A protein surface that mixes oily and charged groups poses a chemical problem: a binder has to cover the oily parts without stranding a charge away from water or pressing it against another of the same sign. Bacterial ribosome-binding factor A presents such a surface, with leucines and isoleucines among acidic, basic and polar side chains on its helices and strands.

The target's sequence is: MSQARASRVADQIQRELALIFQREMKDPRLGLATVSAVEVSSDLQNAKVFMTFLGKDEQEEIDEALEVVRGAAGFLRSQLAKEIRMRSVPSLRFFYDKSIQEGQRMSSLIDEAVSADKKNNS

The starting design, a 68-residue minibinder with two helices joined by a loop, is: MSRAELIRILRRGVARWSRINTKKIRRLREWLRSGRYSEEDRRLLRRFIRRTQRRIAYLVRRIERLER

Predicted structure:
């Protein structure tokens, strides 16, 4: 029951935040800010928001974009409260979506394993 | 770590990563169809989707080579 509700709230937050970023966050340091995923705690008090910043490829740029978003967390929560019908909107914490880095890491590990097999086949 | 254990860990990781990113691509394609984004932004979305799809295919193909 609470898992299904948390999931529905997470989906709603994801949709609404995407619109809020497009409408309200014109900072060029963000590139095209997208919400990759949202995870809401079972007590509905906290939301983890995973961000991707399309057009920002360097770690320093990503860190800067995250800092901008984190500095605006209160504003974003306030905007979200206007759109969501809840007694208390979850507090927002923002993270970089590490799935790009994870995919690169897995590619490297697999390539190393394949290369090791090739060397062993003399 | 044994080779069998390494392969099991990598297979699970690839499966999880592929599932998560397939859902992400599906949502981004919906955004592309919405027409709300500028052409510049749509190019960034398409590039990201293509790159991600290629990585999924690559990971799946390469993990199969480790089954030996």
């Amino acid at each position: 029951m609470s898992q299904a509700r948390a999931s529905r709230v997470a989906d709603q937050i994801q949709r609404e935040l995407a619109l809020i970023f497009q409408r309200e966050m014109k900072d060029p340091r963000l590139g095209l800010a997208t919400v990759s995923a949202v995870e809401v705690s079972s007590d509905l008090q906290n939301a983890k928001v995973f961000m991707t910043f399309l057009g920002k490829d360097e770690q320093e740029e990503i860190d800067e974009a995250l800092e901008v978003v984190r500095g605006a967390a209160g504003f974003l929560r306030s905007q979200l409260a206007k759109e969501i019908r809840m007694r208390s909107v979850p507090s927002l914490r923002f993270f970089y979506d590490k799935s790009i880095q994870e995919g690169q890491r897995m590619s490297s590990l697999i390539d190393e394993a394949v290369s090791a097999d090739k060397k062993n086949n003399s | 770590m044994s080779r069998a254990e390494l392969i099991r860990i990598l297979r699970r990781g690839v499966a999880r990563w592929s599932r998560i990113n397939t859902k992400k691509i599906r949502r981004l394609r919906e955004w592309l169809r919405s027409g709300r984004y500028s052409e510049e932004d749509r190019r960034l979305l398409r590039r990201f989707i293509r790159r991600t799809q290629r990585r999924i295919a690559y990971l799946v193909r390469r993990i199969e080579r480790l089954e030996r």

All structures and binding outcomes here are computed predictions, not measurements. The starting design has no reliably predicted position on the target, and it serves as the current lead until a candidate does better. Mutations always refer to the binder, and target residues are identified as such.

If the Leu44→His variant were made, would it lose grip on the target? No, its predicted grip stays about the same. An oily side chain on the second helix becomes a polar ring, but neither version settles into a definite position, and the starting design remains the lead.

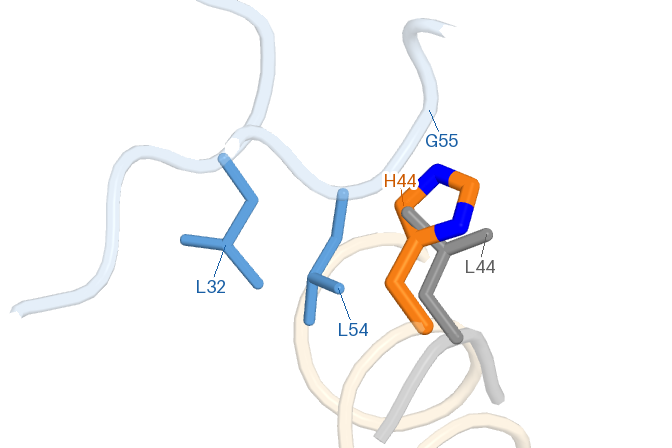
Leu44→His, with the old side chain in gray, the new one in orange, and target Leu32, Leu54 and Gly55 in blue. These views use one predicted model apiece and draw its polar contacts as dashes; the text counts only contacts that most of the models share.

Does Phe48→Tyr with Tyr58→Thr weaken or strengthen binding? Neither; predicted binding is steady. The second helix gains a hydroxyl on one ring and trades another ring for a small polar group. Placement is still uncertain, and neither mutation is kept.

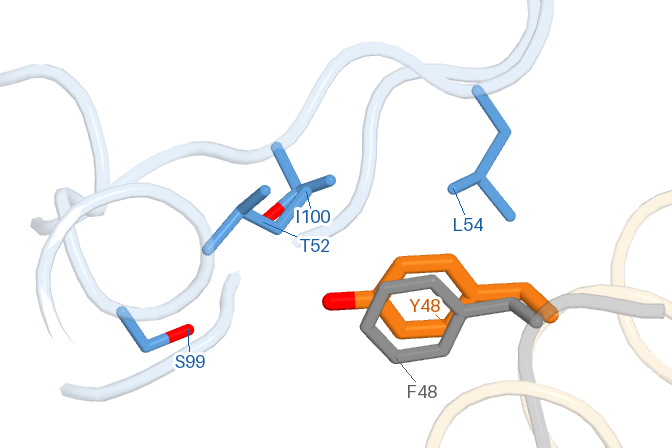
Phe48→Tyr beside target Thr52, Leu54, Ser99 and Ile100.

Is a candidate with Arg16→Tyr, Tyr37→Met, Arg55→Lys and Tyr58→Phe worth synthesizing for tighter binding? No, it is predicted to bind worse. The mutations span both helices and the loop, and with no dependable contacts before or after, the decline goes unexplained.

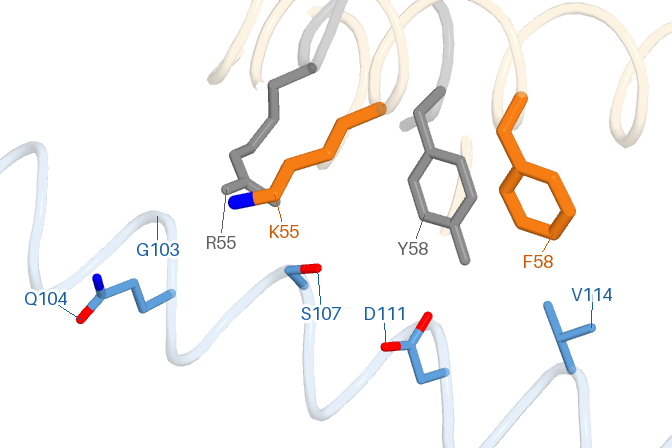
Arg55→Lys and Tyr58→Phe near target Gly103, Gln104, Ser107, Asp111 and Val114.

If Arg3→Tyr, Phe48→Met, Arg51→Val and Leu66→Ile were adopted, would they be worth keeping? Not especially; predicted binding barely changes. Contacts do emerge: binder Tyr3 lies against target Ala113 and Asp117, binder Met48 against target Leu54 and Ile100, and binder Ile66 against target Val114, while binder Val51 finds no lasting partner. Plausible contacts alone do not make a better design, and the lead stays.

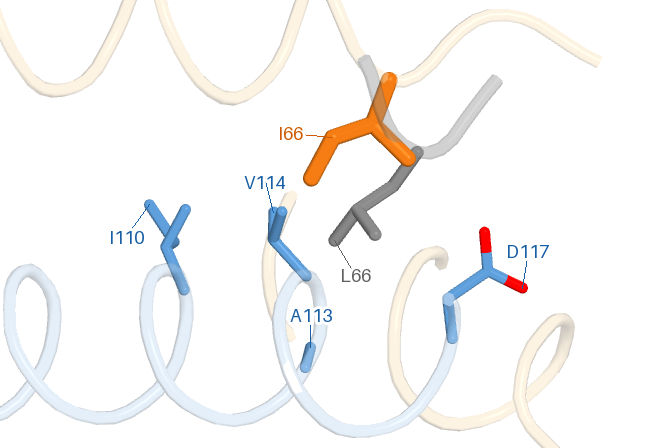
Leu66→Ile near target Ile110, Ala113, Val114 and Asp117.

Would a variant with Leu6→Gln and Lys24→Asp lose grip on the target? Yes, its grip is expected to loosen. The first helix loses an oily side chain and has one charge reversed. Aspartate is also a poor helix former, but without a trustworthy placement the cause remains open.

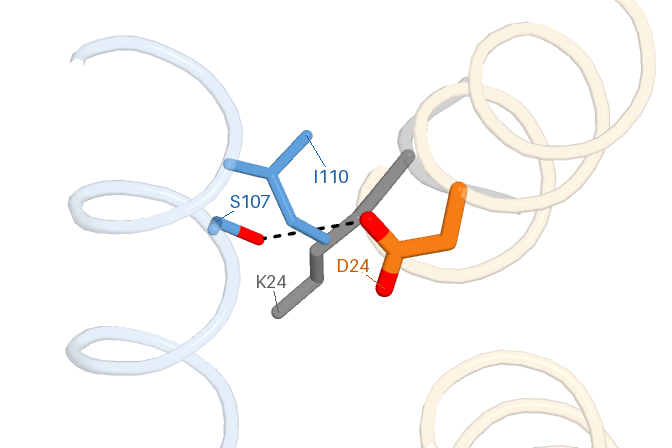
Lys24→Asp near target Ser107 and Ile110, with the old binder laid onto the new pose.

Does Trp31→Glu weaken or strengthen binding? It strengthens predicted binding, and this candidate becomes the current lead. The binder now takes a definite position, although its Glu31, on the first helix, only grazes target Ala18. So light a contact hardly explains the gain. Perhaps the bulky tryptophan obstructs this arrangement, or an acid helps balance the binder's many arginines.

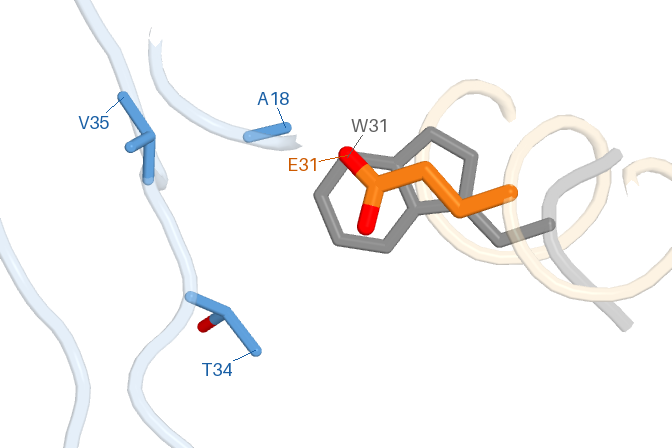
Trp31→Glu beside target Ala18, Thr34 and Val35.

Is the combination of Gly13→Ile, Arg27→His, Tyr37→Met and Arg62→Leu worth making for a tighter hold? No, it is predicted to bind worse, and its placement becomes uncertain. In the lead, binder Arg27 and Arg62 form salt bridges, pairings of opposite charges, with target Asp11 and Asp111 respectively. Binder Tyr37 rests on target Gln22 and Leu32, and binder Gly13 skims target Met106. Lost pairings, lost packing or crowding by isoleucine could each contribute.

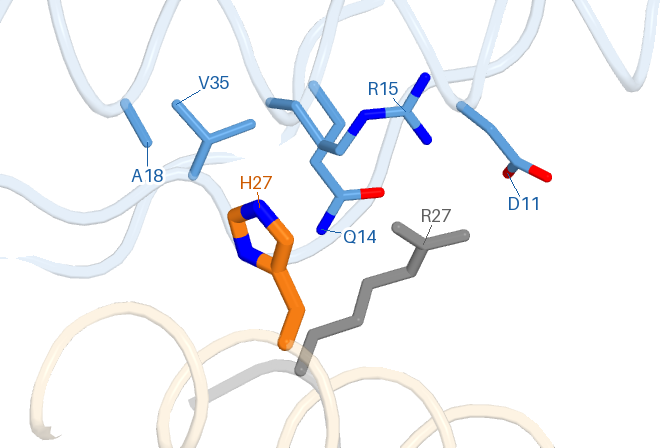
Arg27→His among target Asp11, Gln14, Arg15 and Ala18.

Would Arg3→His and Asp41→Tyr be worth keeping? No, predicted binding declines sharply, and the binder no longer has a clear position. In the lead, binder Arg3 pairs with target Asp117, and binder Asp41, early in the second helix, sits against target Leu32. A large ring may not fit where the short aspartate does, though this candidate cannot separate that from the lost salt bridge.

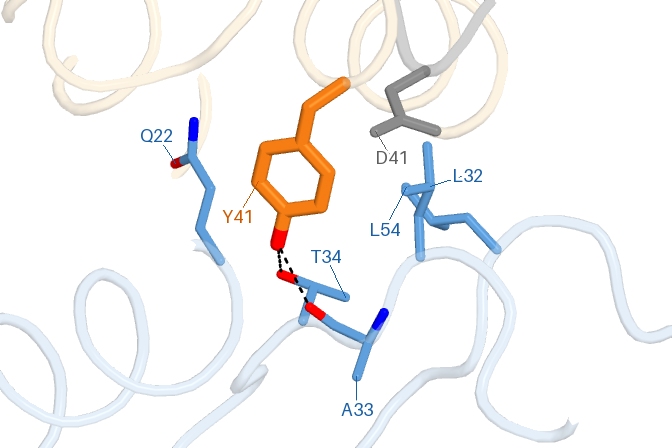
Asp41→Tyr near target Gln22, Leu32, Thr34 and Leu54.

If Lys24→Gln and Arg36→Ile were made together, would the binder lose grip? Yes, its modelled grip loosens and its position becomes unreliable. The lead's Lys24 lies along target Ser36, pairs with target Asp97 and hydrogen-bonds to target Ser99, and neutral glutamine cannot supply that charge. In the loop, binder Arg36 makes a backbone hydrogen bond to target Gln22 but sits near the like charge of target Arg23. On this evidence, either mutation could be responsible.

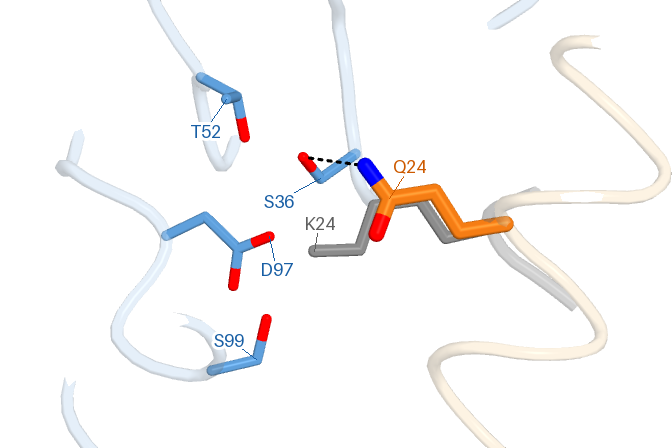
Lys24→Gln beside target Ser36, Thr52, Asp97 and Ser99.

Does Arg27→Tyr weaken or strengthen binding? Neither; computed binding holds about level, and the lead is unchanged. Tyrosine still leans on target Gln14 but gives up the salt bridge to target Asp11, and binder Leu28 loses contact with target Thr34. It also removes a positive charge from beside target Arg15, so the relief may offset the losses.

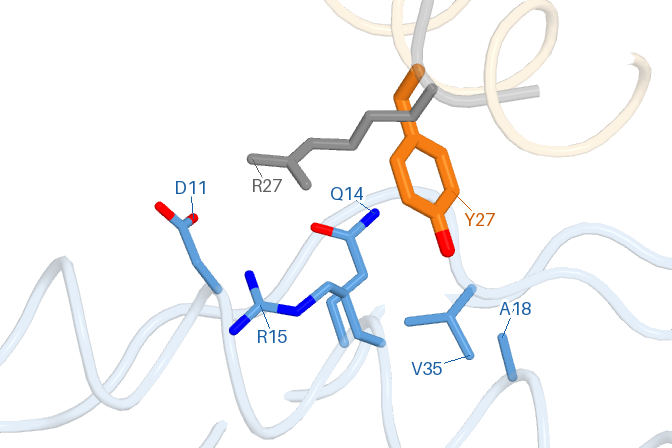
Arg27→Tyr among target Asp11, Gln14, Arg15 and Ala18.

Is Arg36→Ile with Arg62→Glu worth synthesizing for tighter binding? Yes, predicted binding improves, and both mutations enter the lead. Binder Ile36 nestles against target Ala18, Leu19 and Gln22, a largely oily patch, and the repulsion from target Arg23 is gone. Binder Glu62 still touches target Ile110 but lacks arginine's contact with target Val114 and its salt bridge to target Asp111. Nearby, binder Tyr58 reaches target Ser107, while binder Ile63 leaves target Ile110.

The loop's better chemical match is a plausible source of the gain, though neither mutation is isolated. Its presence here also suggests that Lys24→Gln is the harmful half of the earlier pair.

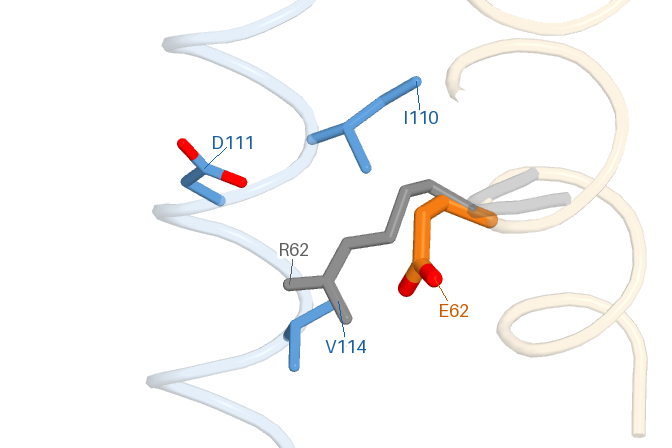
Arg62→Glu near target Ile110, Asp111 and Val114.

If Lys24→His were adopted, would it be worth keeping? No, predicted binding declines with it. Histidine preserves the contact with target Ser36 but loses the salt bridge to target Asp97. Since it is shorter than lysine and mostly uncharged, this single mutation suggests that the position needs a positive charge with enough reach.

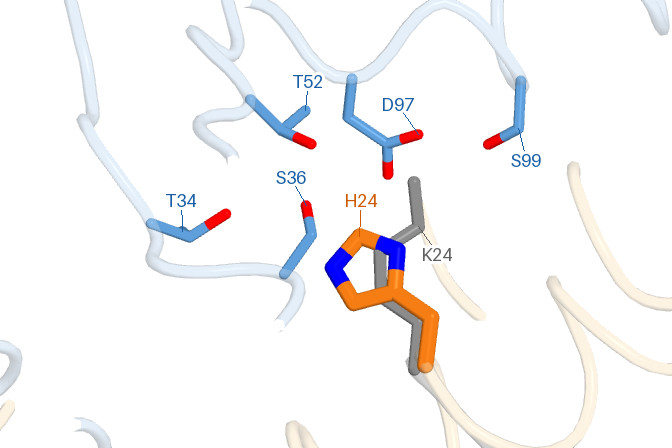
Lys24→His beside target Thr34, Ser36, Asp97 and Ser99.

Would a variant with Arg3→Asp and Arg55→Gln lose grip? No, its predicted grip is much the same, and the lead stays. Binder Asp3 has no steady partner where arginine pairs with target Asp117. Binder Arg55 lies over target Gly103 and Gln104 and hydrogen-bonds to target Ser107, whereas glutamine rests on that glycine and bonds to its backbone. The salt bridge from binder position 3 looks dispensable, unless the new bond is compensating for it.

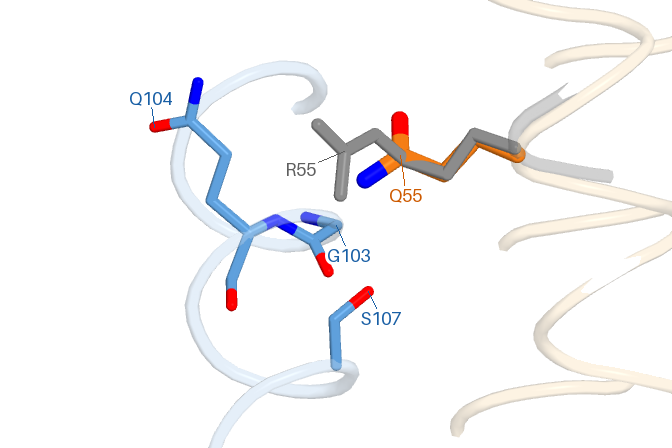
Arg55→Gln beside target Gly103, Gln104 and Ser107.

Does Arg3→Gln with Arg55→Tyr weaken or strengthen binding? It weakens predicted binding. Binder Gln3 merely brushes target Ala113 and Asp117, without the salt bridge. Binder Tyr55 looks well seated, touching and hydrogen-bonding to both target Ser107 and the backbone of target Gly103. However, binder Tyr58 loses its packing against target Ser107, and binder Leu59 parts from target Met106. The ring may win its contacts at its neighbors' expense.

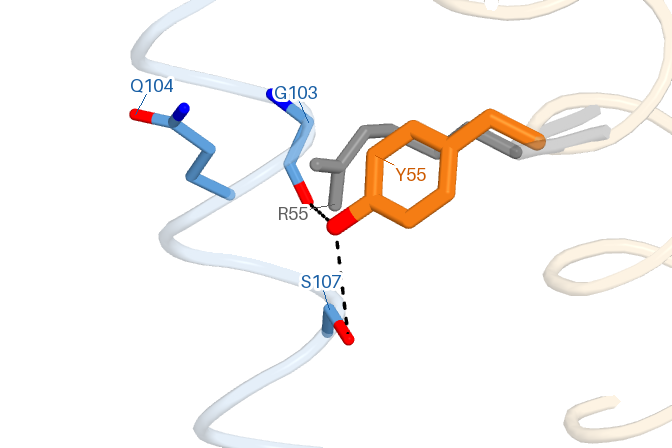
Arg55→Tyr beside target Gly103, Gln104 and Ser107.

Is a candidate with Phe48→His and Ile63→Leu worth making for tighter binding? Yes, it is expected to bind better and becomes the lead. Binder His48 covers target Leu54 and Ile100 just as phenylalanine does. Binder Leu63 lightly meets target Ile110, where isoleucine has no stable contact, and binder Leu10 gains contact with target Met106. A subtle resettling of the helices may be at work, but neither mutation can claim the credit alone.

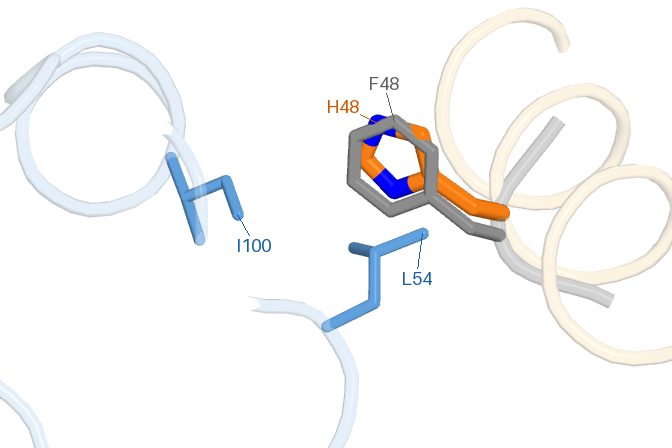
Phe48→His against target Leu54 and Ile100.

Would Glu62→Gly be worth keeping? Yes, predicted binding improves, and it is carried forward. Glutamate presses against target Ile110, while glycine scarcely reaches it and usually makes a helix less stable, so packing does not explain the gain. A reasonable inference is that it helps to remove a negative charge from beside an oily residue and the acidic target Asp111.

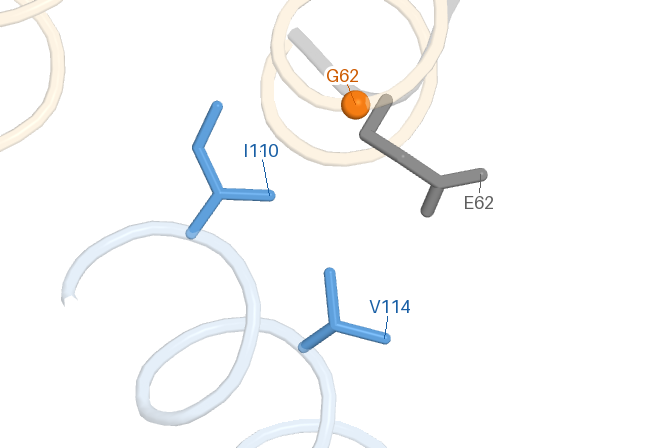
Glu62→Gly near target Ile110 and Val114.

If Asp41→Gln and Leu59→Phe were made, would the binder lose grip? Yes, its computed grip loosens, despite local gains. Binder Gln41 stays on target Leu32 and adds a hydrogen bond to target Gln22. Binder Phe59 keeps leucine's contacts with target Met106 and Ser107 and extends to target Gly103 and Ile110. The cost may lie elsewhere: binder Leu6 and Leu10 come away from target Leu109 and Met106 respectively, and binder Arg55 loses its hydrogen bond to target Ser107.

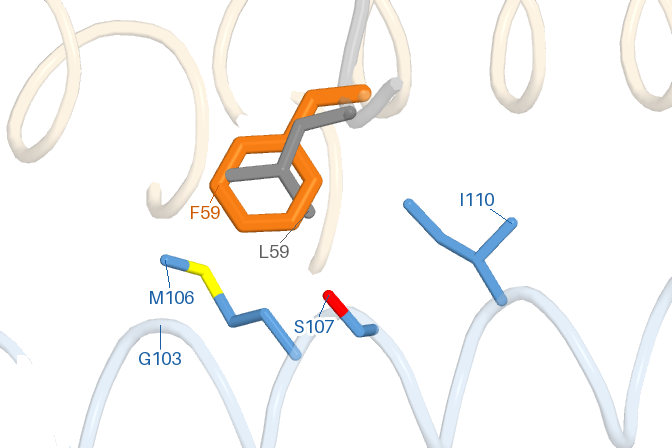
Leu59→Phe among target Gly103, Met106, Ser107 and Ile110.

Do Val14→Ala, Leu45→Val, Tyr58→His and Leu59→Phe together weaken or strengthen binding? They strengthen predicted binding, and all four join the lead. Binder Phe59 again spreads across target Gly103, Met106, Ser107 and Ile110, and binder Ala14 sits against that methionine, which valine only skims. Binder His58 retains tyrosine's contact with target Ser107 and hydrogen bond to target Asp111, while binder Val45 draws back from target Leu32 and Leu54.

Smaller side chains may make room for the phenylalanine, or retaining binder Asp41 may be what matters. Binder Leu6 again leaves target Leu109, and binder Leu10 and Trp17 leave target Met106, so such losses need not sink a candidate.

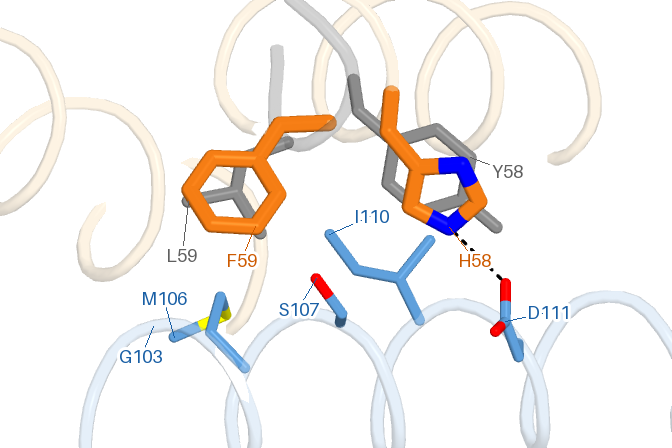
Leu59→Phe and Tyr58→His near target Gly103, Met106, Ser107, Ile110 and Asp111.

Is a candidate with Ile36→Val, Leu44→Phe, Arg51→Ile and Gly62→Asp worth synthesizing for tighter binding? No, it is predicted to bind far worse. Binder Val36 keeps target Leu19 and Gln22 but falls short of target Ala18. Binder Phe44 only grazes target Leu32 and Leu54, where leucine sits firmly on the former, and binder position 51 has no steady contact either way. Binder Asp62 meets target Ile110 and Val114 more fully than glycine but brings its charge close to target Asp111.

Contacts shift elsewhere too, with binder Leu63 settling onto target Ile110 and binder His58 and Arg65 leaving target Ser107 and Val114 respectively. Repulsion between the acids would fit the benefit of Glu62→Gly, but any of the four mutations may share the blame.

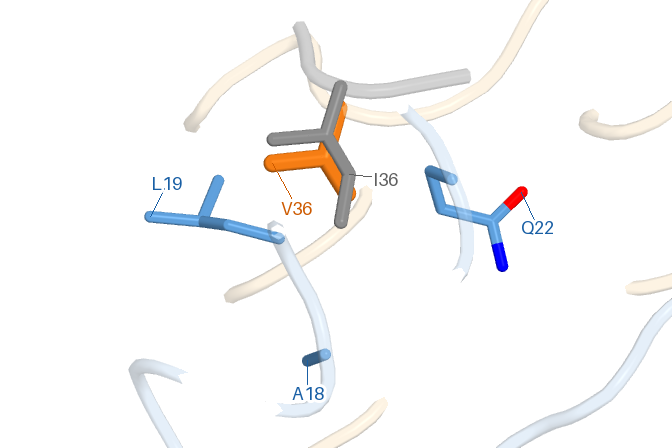
Ile36→Val beside target Ala18, Leu19 and Gln22.

The best design overall carries Val14→Ala, Trp31→Glu, Arg36→Ile, Leu45→Val, Phe48→His, Tyr58→His, Leu59→Phe, Arg62→Gly and Ile63→Leu. It has a confidently modelled interface and is predicted to bind far better than the starting design.

Its sequence is: MSRAELIRILRRGAARWSRINTKKIRRLREELRSGIYSEEDRRLVRRHIRRTQRRIAHFVRGLERLER

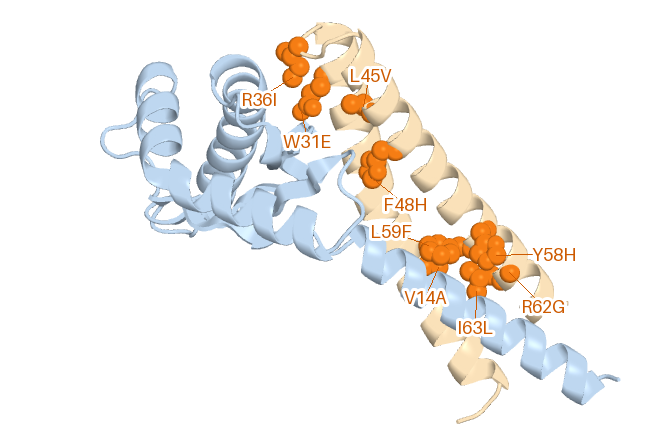
The whole final complex, with the target in pale blue, the binder in pale orange, and side chains that differ from the start as orange spheres.

What does this target want from a binder? The predictions favor nonpolar cover along the target helix that runs through Gly103, Met106, Ile110 and Val114, supplied by binder Leu10, Ala14, Trp17, Phe59 and Leu66, with the caveat that the phenylalanine succeeds in only one of its two combinations. They also favor an oily binder Ile36 on target Ala18 and Leu19, binder Tyr37, Asp41 and Leu44 around target Leu32, and a ring such as binder His48 over target Leu54 and Ile100.

Among polar contacts, the clearest preference is for a long positive side chain at binder position 24, facing target Asp97. Binder Trp17 and Asn21 supply hydrogen bonds to target Ser99, and binder His58 to target Asp111, while the salt bridges from binder Arg3 and Arg27 appear negotiable. On the binder, the predictions favor glutamate over bulky tryptophan at position 31 and glycine over an acid at position 62. They argue against replacing its Lys24 and, more tentatively because those mutations come in combinations, against enlarging its Asp41 or putting tyrosine at its position 55.